Interviewer: The target is a rubrerythrin diiron-binding domain-containing protein from Bacillaceae.

Target sequence: MDVLTQVELHQLEELLRSEHAAAAKFRMYADYSSDQGVKKLCEQLADRHREHFIALMRQLPKSDTRIQ

Starting minibinder: SRAARARALIAELAEVLRERAEADGDSEISAEEILEIFLDVYGDDEMARAVLERTREEFRRLGLRTIRERADFLEAELADPNGLFGDDAWDEQ

Backbone model:
Amino acid sequence: MDVLTQVELHQLEELLRSEHAAAAKFRMYADYSSDQGVKKLCEQLADRHREHFIALMRQLPKSDTRIQ
Amino acid sequence: SRAARARALIAELAEVLRERAEADGDSEISAEEILEIFLDVYGDDEMARAVLERTREEFRRLGLRTIRERADFLEAELADPNGLFGDDAWDEQ
Repeated sequence: MDVLTQVELHQLEELLRSEHAAAAKFRMYADYSSDQGVKKLCEQLADRHREHFIALMRQLPKSDTRIQ
Repeated sequence: SRAARARALIAELAEVLRERAEADGDSEISAEEILEIFLDVYGDDEMARAVLERTREEFRRLGLRTIRERADFLEAELADPNGLFGDDAWDEQ
């Protein structure tokens, strides 16, 4: 009995890459922008995507001794 | 689904526009800068880019220039199952 199928695992990995990339790019805009309003918004978005990334990481299979 | 991904992206954009409108008032320059940032951040995701480009076209077509106008529009379209971000628009290959 599988926790995640191969398709589900692939989809989760794609989401992880997307969240990680978005977090990094919004962080870059926060660092680069001279507009304080834009800077604050991009910092918030970077943090939100990082939090989503961490939450998705919790869905990855860990060490699993059970035979399926 | 693709439609669910599109709606999630647009919900993020709408939320940002709403928060900015409440903090800073309406500005055409700021509204377009936010959209350009999103296009760059999501530009390598072909689906996300298509959603954002389509949204930009609608803003232009409808003459929606301010942050508040754009936020109002996106929120209304997200609430409409037959709207711009409905299943018919994005779940078809």

Designer: Every structure and outcome here comes from computation, not measurement.

Interviewer: The first round tries E19->D/R20->L in binder helix 1. What do the original residues touch?

Designer: E19 grazes target L41 and Q44, while R20 forms a salt bridge with target D35 and rests against G37 and L41. Predicted affinity falls sharply, and no reliable pose emerges. Leucine cannot bond to D35, which may matter, but the shorter aspartate could share the blame.

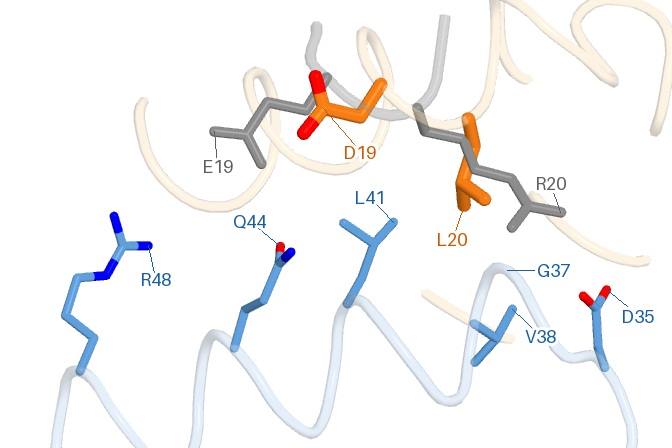
E19->D/R20->L near target D35 and L41, with old side chains gray, new ones orange and target residues blue. In every panel, a dashed line is a polar contact in that particular model; a bond that most other predictions lack is treated as absent in the text.

Interviewer: What about E12->I/D40->E?

Designer: E12, in helix 1, lies against target L45 and hydrogen-bonds to H49. D40, in helix 2, touches and hydrogen-bonds to target Y29. The modelled interface deteriorates badly, leaving the binder's placement uncertain. Isoleucine cannot keep the histidine bond, and the longer glutamate may misalign with the tyrosine.

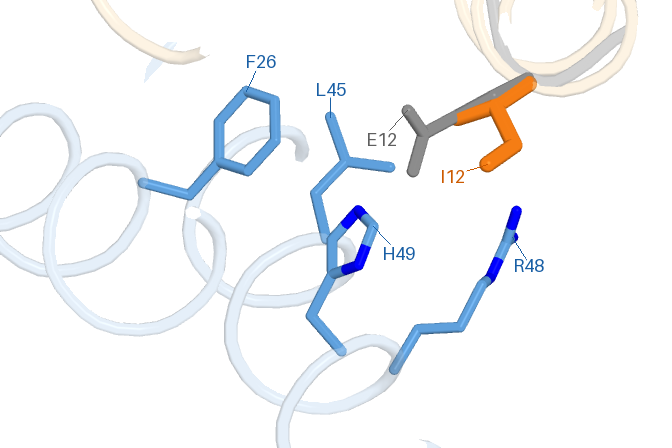
E12->I overlaid on the incumbent's pose, near target L45 and H49.

Interviewer: And Y42->F/D45->H?

Designer: Y42, in helix 2, meets target F26 and hydrogen-bonds to H49; the binder's loop residue D45 has no lasting contact. The pair underperforms heavily in silico, without a trustworthy pose. Phenylalanine lacks the hydroxyl for that bond, though the loop mutation could also be responsible.

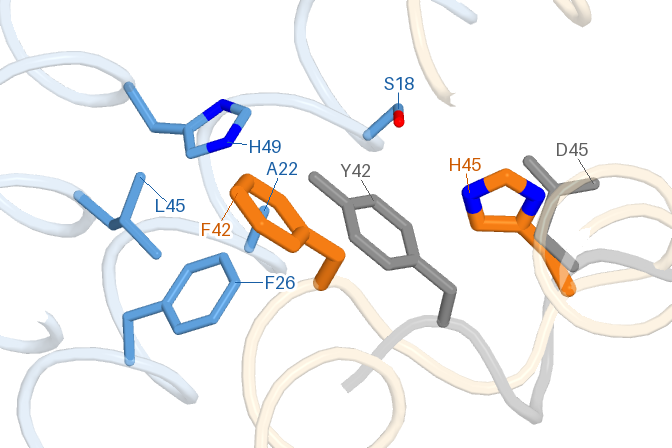
Y42->F/D45->H overlaid on the incumbent's pose, near target S18, F26 and H49.

Interviewer: How does L62->R/D87->E fare?

Designer: Neither L62 in helix 3 nor D87 in a loop engages the target. The pair is predicted to be neutral, so the starting design remains the incumbent. Both replacements also stay off the interface, which probably explains it, although binder R20 loses its packing on target G37 and L41.

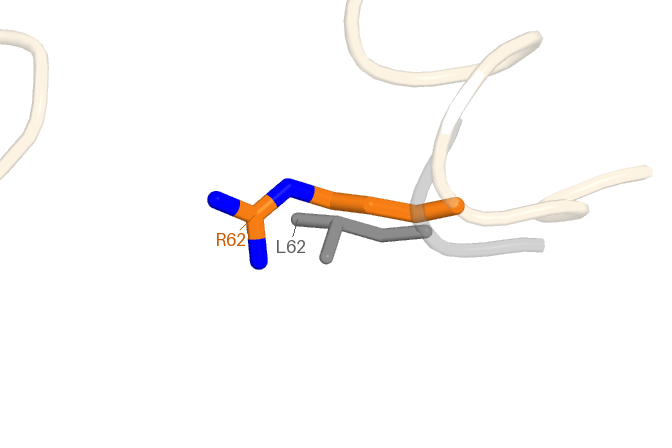
L62->R, with no target residue close enough to draw.

Interviewer: What happens with D45->P alone?

Designer: D45 has no regular partner on the target. The predicted effect is strongly negative, with no dependable pose. Contacts don't explain this; proline may constrain the loop unfavorably.

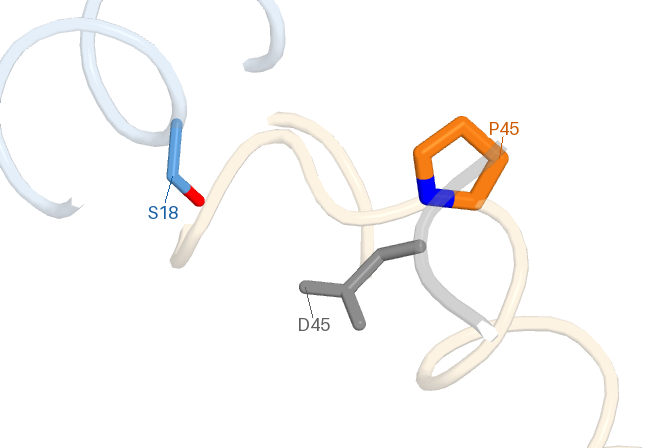
D45->P overlaid on the incumbent's pose, near target S18.

Interviewer: What about D40->I/V41->G in helix 2?

Designer: D40 bonds to target Y29, and V41 nestles among target A22, K25, F26 and Y29. Predicted affinity falls steeply, and the model cannot place the binder with confidence. Isoleucine forfeits the hydrogen bond, while glycine would leave a hollow and could weaken the helix.

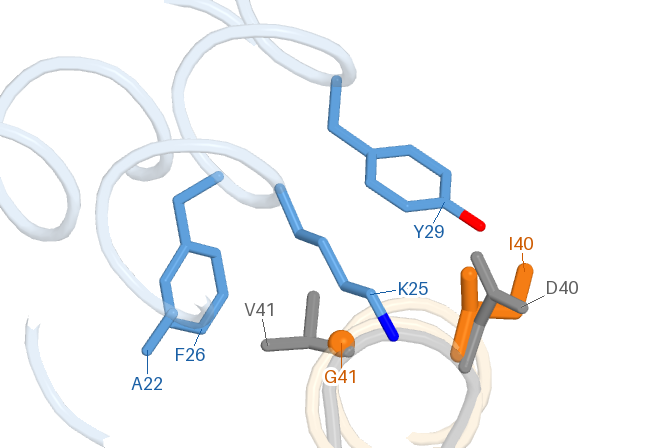
D40->I/V41->G overlaid on the incumbent's pose, near target A22, K25, F26 and Y29.

Interviewer: And E19->D/I37->Q?

Designer: E19 skims target L41 and Q44, whereas I37, in helix 2, presses against target F26, Y29 and C42. The combination is predicted to be highly deleterious, and the pose becomes uncertain. A polar amide plausibly suits that hydrophobic patch poorly, but its effect isn't isolated.

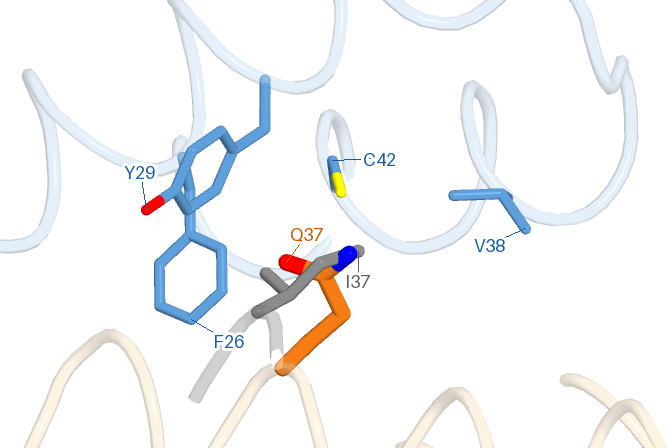
I37->Q near target F26, Y29 and C42.

Interviewer: How about E19->W/D45->Y?

Designer: E19 only brushes the target, and D45 has no stable contact. The modelled interface deteriorates severely, with no credible pose. Those sparse contacts offer little explanation, though large rings might crowd the interface's edges.

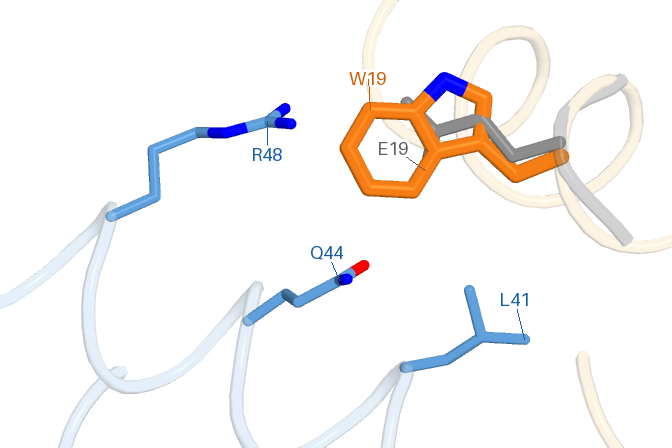
E19->W overlaid on the incumbent's pose, near target L41, Q44 and R48.

Interviewer: What does G43->E do?

Designer: G43 sits in the loop after helix 2, with no consistent target contact. Predicted affinity rises, and this becomes the incumbent. E43 forms a salt bridge with target K25, the likely source of the gain. Elsewhere, binder D45 bonds to target S18, and E12 and Y42 add packing on target H49 and A22 respectively, while binder R20 and I37 lose some.

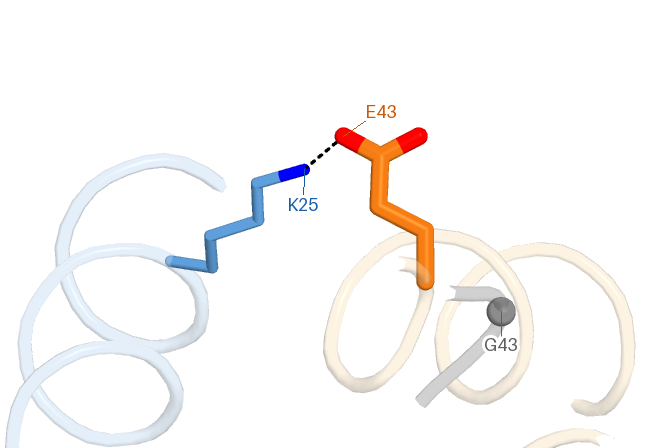
G43->E beside target K25.

Interviewer: On that background, what about E12->L/V41->Q?

Designer: E12 now touches target F26, L45 and H49, keeping its histidine bond; V41 still sits among target A22, K25, F26 and Y29. The variant underperforms by a wide margin in silico and has no convincing pose. Leucine cannot hydrogen-bond, and glutamine brings a longer, polar group into a largely nonpolar niche. Either could be costly.

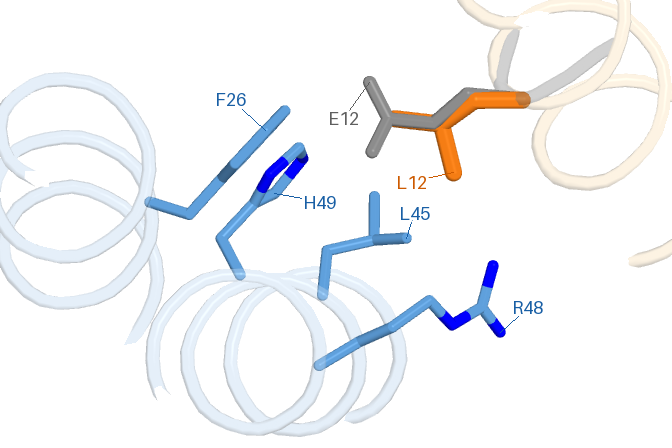
E12->L overlaid on the incumbent's pose, near target F26, L45 and H49.

Interviewer: And I37->P/V41->I?

Designer: I37 currently leans on target Y29, with V41 in its niche one turn along. The predicted effect is very negative, and placement is unreliable. Proline probably disrupts helix 2, so this says little about isoleucine at 41 by itself.

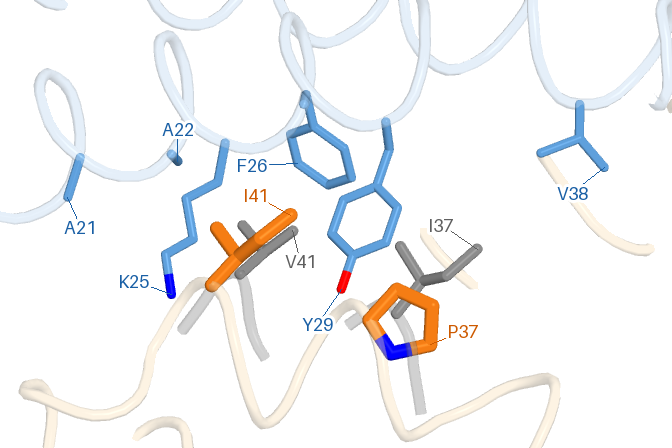
I37->P/V41->I overlaid on the incumbent's pose, near target A22, F26 and Y29.

Interviewer: What about E12->R alone?

Designer: E12 bonds to target H49 and touches F26 and L45. Predicted affinity falls a long way. The binder adopts a different pose, where R12 has no persistent target contact. A long, positive side chain may be unwelcome near target R48 and H49.

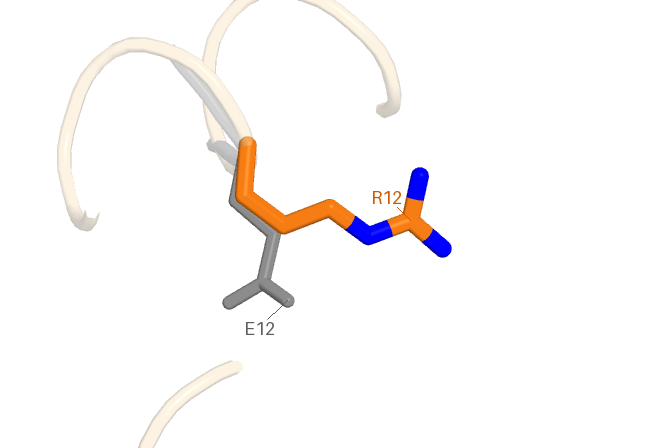
E12->R with the old binder overlaid on the new pose, and no target residue close enough to draw.

Interviewer: How does E12->Q/I37->L compare?

Designer: E12 holds target H49, and I37 contacts target Y29. The modelled interface deteriorates greatly, with no reliable pose. Both mutations roughly preserve size, so the charge at 12 or the branching at 37 may matter.

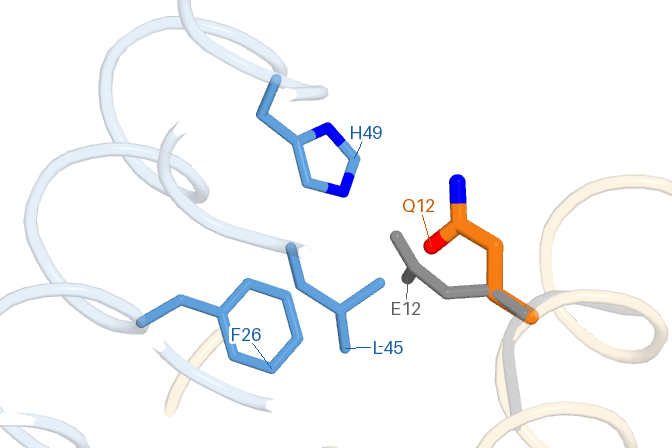
E12->Q overlaid on the incumbent's pose, near target F26, L45 and H49.

Interviewer: And E12->I/E15->Q?

Designer: These helix 1 glutamates supply the hydrogen bond to target H49 and a salt bridge to target R48, respectively. Replacing them is predicted to be strongly deleterious. I12 lies against target L45 and R48, Q15 hydrogen-bonds to R48, and binder Y42 gains packing on H49. Those contacts apparently cannot substitute for the acids' interactions.

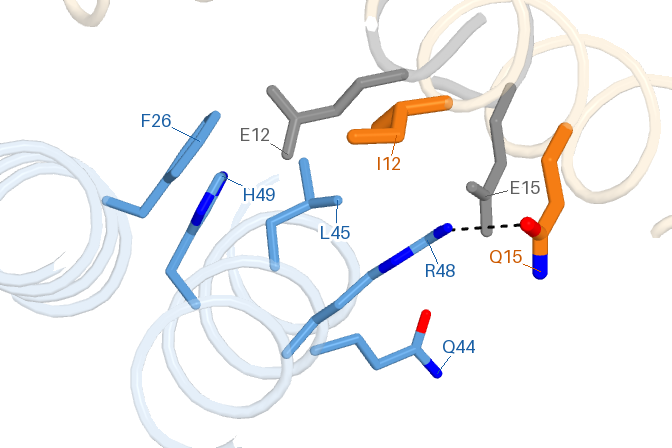
E12->I/E15->Q near target L45, R48 and H49.

Interviewer: What does Y42->L do?

Designer: Y42 rests on target A22 and F26 and hydrogen-bonds to H49. Leucine underperforms drastically in silico, leaving the pose in doubt. Like phenylalanine earlier, it lacks the hydroxyl, suggesting that the bond to H49 matters, perhaps along with the ring.

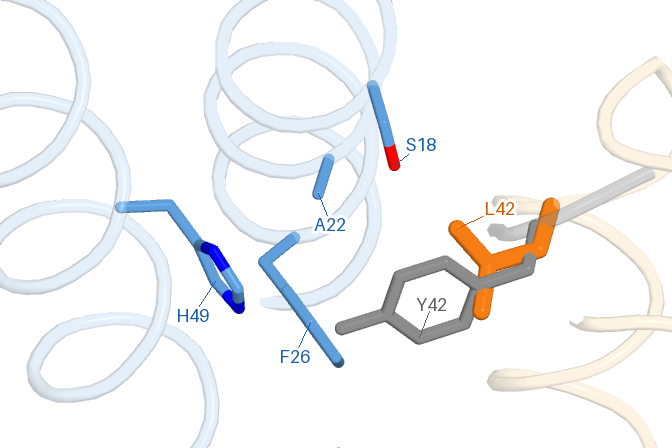
Y42->L overlaid on the incumbent's pose, near target A22, F26 and H49.

Interviewer: What about R20->Y/D45->N?

Designer: R20 has its salt bridge to target D35, and D45 hydrogen-bonds to target S18. The modelled interface improves, and both mutations join the incumbent. Y20 hydrogen-bonds to D35 and covers target D35, G37, V38 and L41, while N45 only grazes S18. Binder S30 and E33 gain bonds to target D35 and S33 respectively, though E12 and Y42 shed their added packing. Tyrosine may help by combining a broad surface with a polar tip, which leucine lacked, but N45 could contribute too.

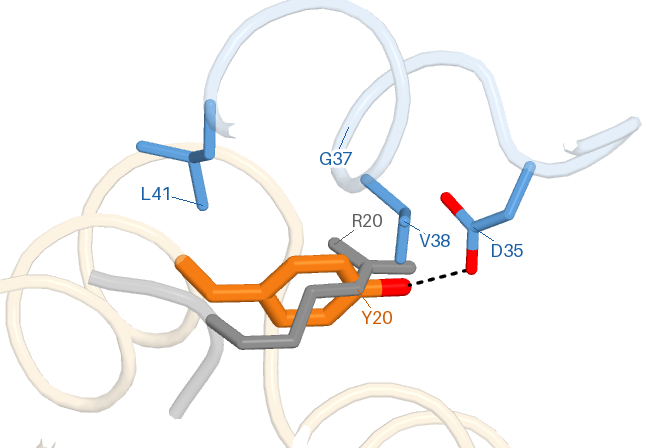
R20->Y near target D35, G37, V38 and L41.

Interviewer: And S30->P/A48->Q?

Designer: S30, in helix 2, hydrogen-bonds to target D35; A48, in helix 3, has no regular target contact. The predicted effect is positive, so both are carried forward. P30 gives up the bond and just brushes target D35 and V38, while Q48 stays off the interface. The contacts don't explain the gain, though an effect on the binder's own shape is possible.

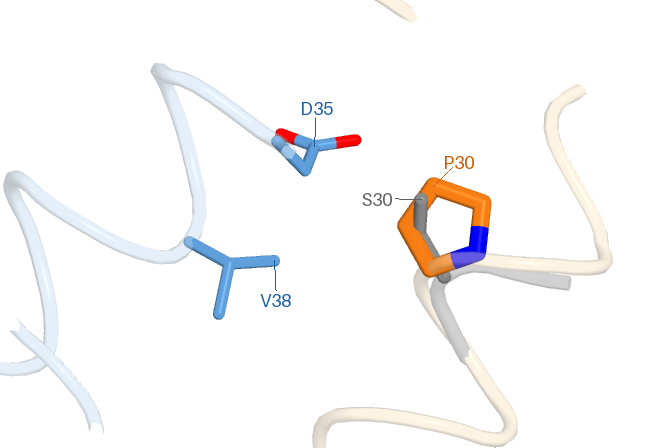
S30->P near target D35 and V38.

Interviewer: How does E12->K fare?

Designer: E12 lies against target L45 and bonds to H49. Predicted affinity falls dramatically, without a dependable pose. Hydrophobic, neutral polar and positive replacements have all appeared in poorer variants, which suggests this site wants the carboxylate itself.

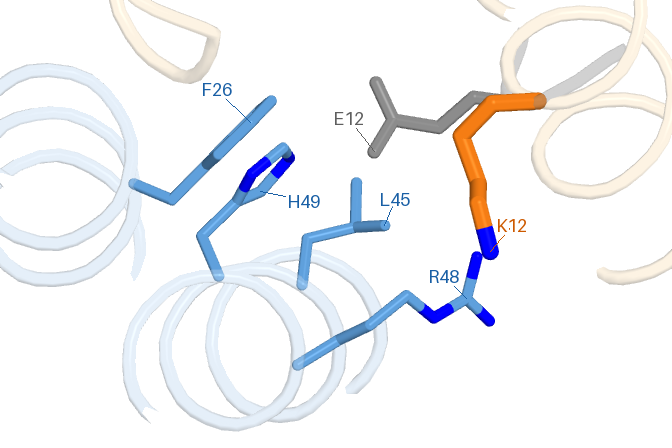
E12->K overlaid on the incumbent's pose, near target L45, R48 and H49.

Interviewer: What about I37->Y/V41->F?

Designer: I37 touches target F26, Y29 and C42, and V41 touches target A22, K25, F26 and Y29. The pair is predicted to be severely deleterious, with no trustworthy placement. Two bulky rings probably overfill a surface already lined with the target's aromatics.

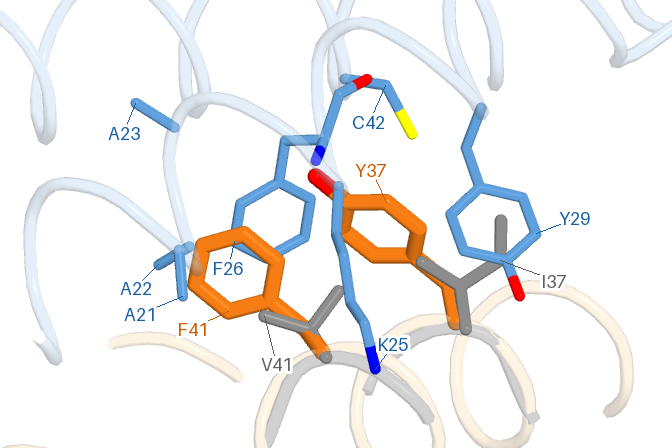
I37->Y/V41->F overlaid on the incumbent's pose, near target A22, F26, Y29 and C42.

Interviewer: Which design is best overall?

Designer: The one carrying R20->Y/S30->P/G43->E/D45->N/A48->Q. It far outperforms the start in silico, with a confidently predicted interface.

Final sequence: SRAARARALIAELAEVLREYAEADGDSEIPAEEILEIFLDVYEDNEMQRAVLERTREEFRRLGLRTIRERADFLEAELADPNGLFGDDAWDEQ

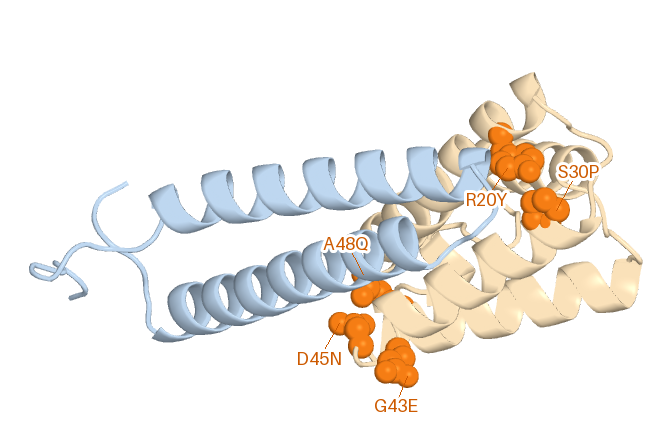
The final complex, with the target pale blue, the binder pale orange and side chains that differ from the start as orange spheres.

Interviewer: What does this target want from a binder?

Designer: The predictions favor a compact hydrophobic center: binder V16, I37, F38 and V41 against the surface formed by target F26, Y29, L41 and L45. V16 and F38 are untested, and I37 and V41 change only in paired mutations, so their exact requirements remain inferred.

Around that center, the predictions favor matched polar partners: binder E12 and Y42 for target H49, E15 for target R48, D40 for target Y29 and K25, and E43 for target K25. At binder position 20, they favor a tyrosine that can both bond to target D35 and cover V38 and L41, though it arrives together with N45.

They disfavor positive charge at binder position 12, loss of the tyrosine at 42, and proline at 45. Less certainly, they also argue against polar, bulky or helix-breaking residues at 37 and 41.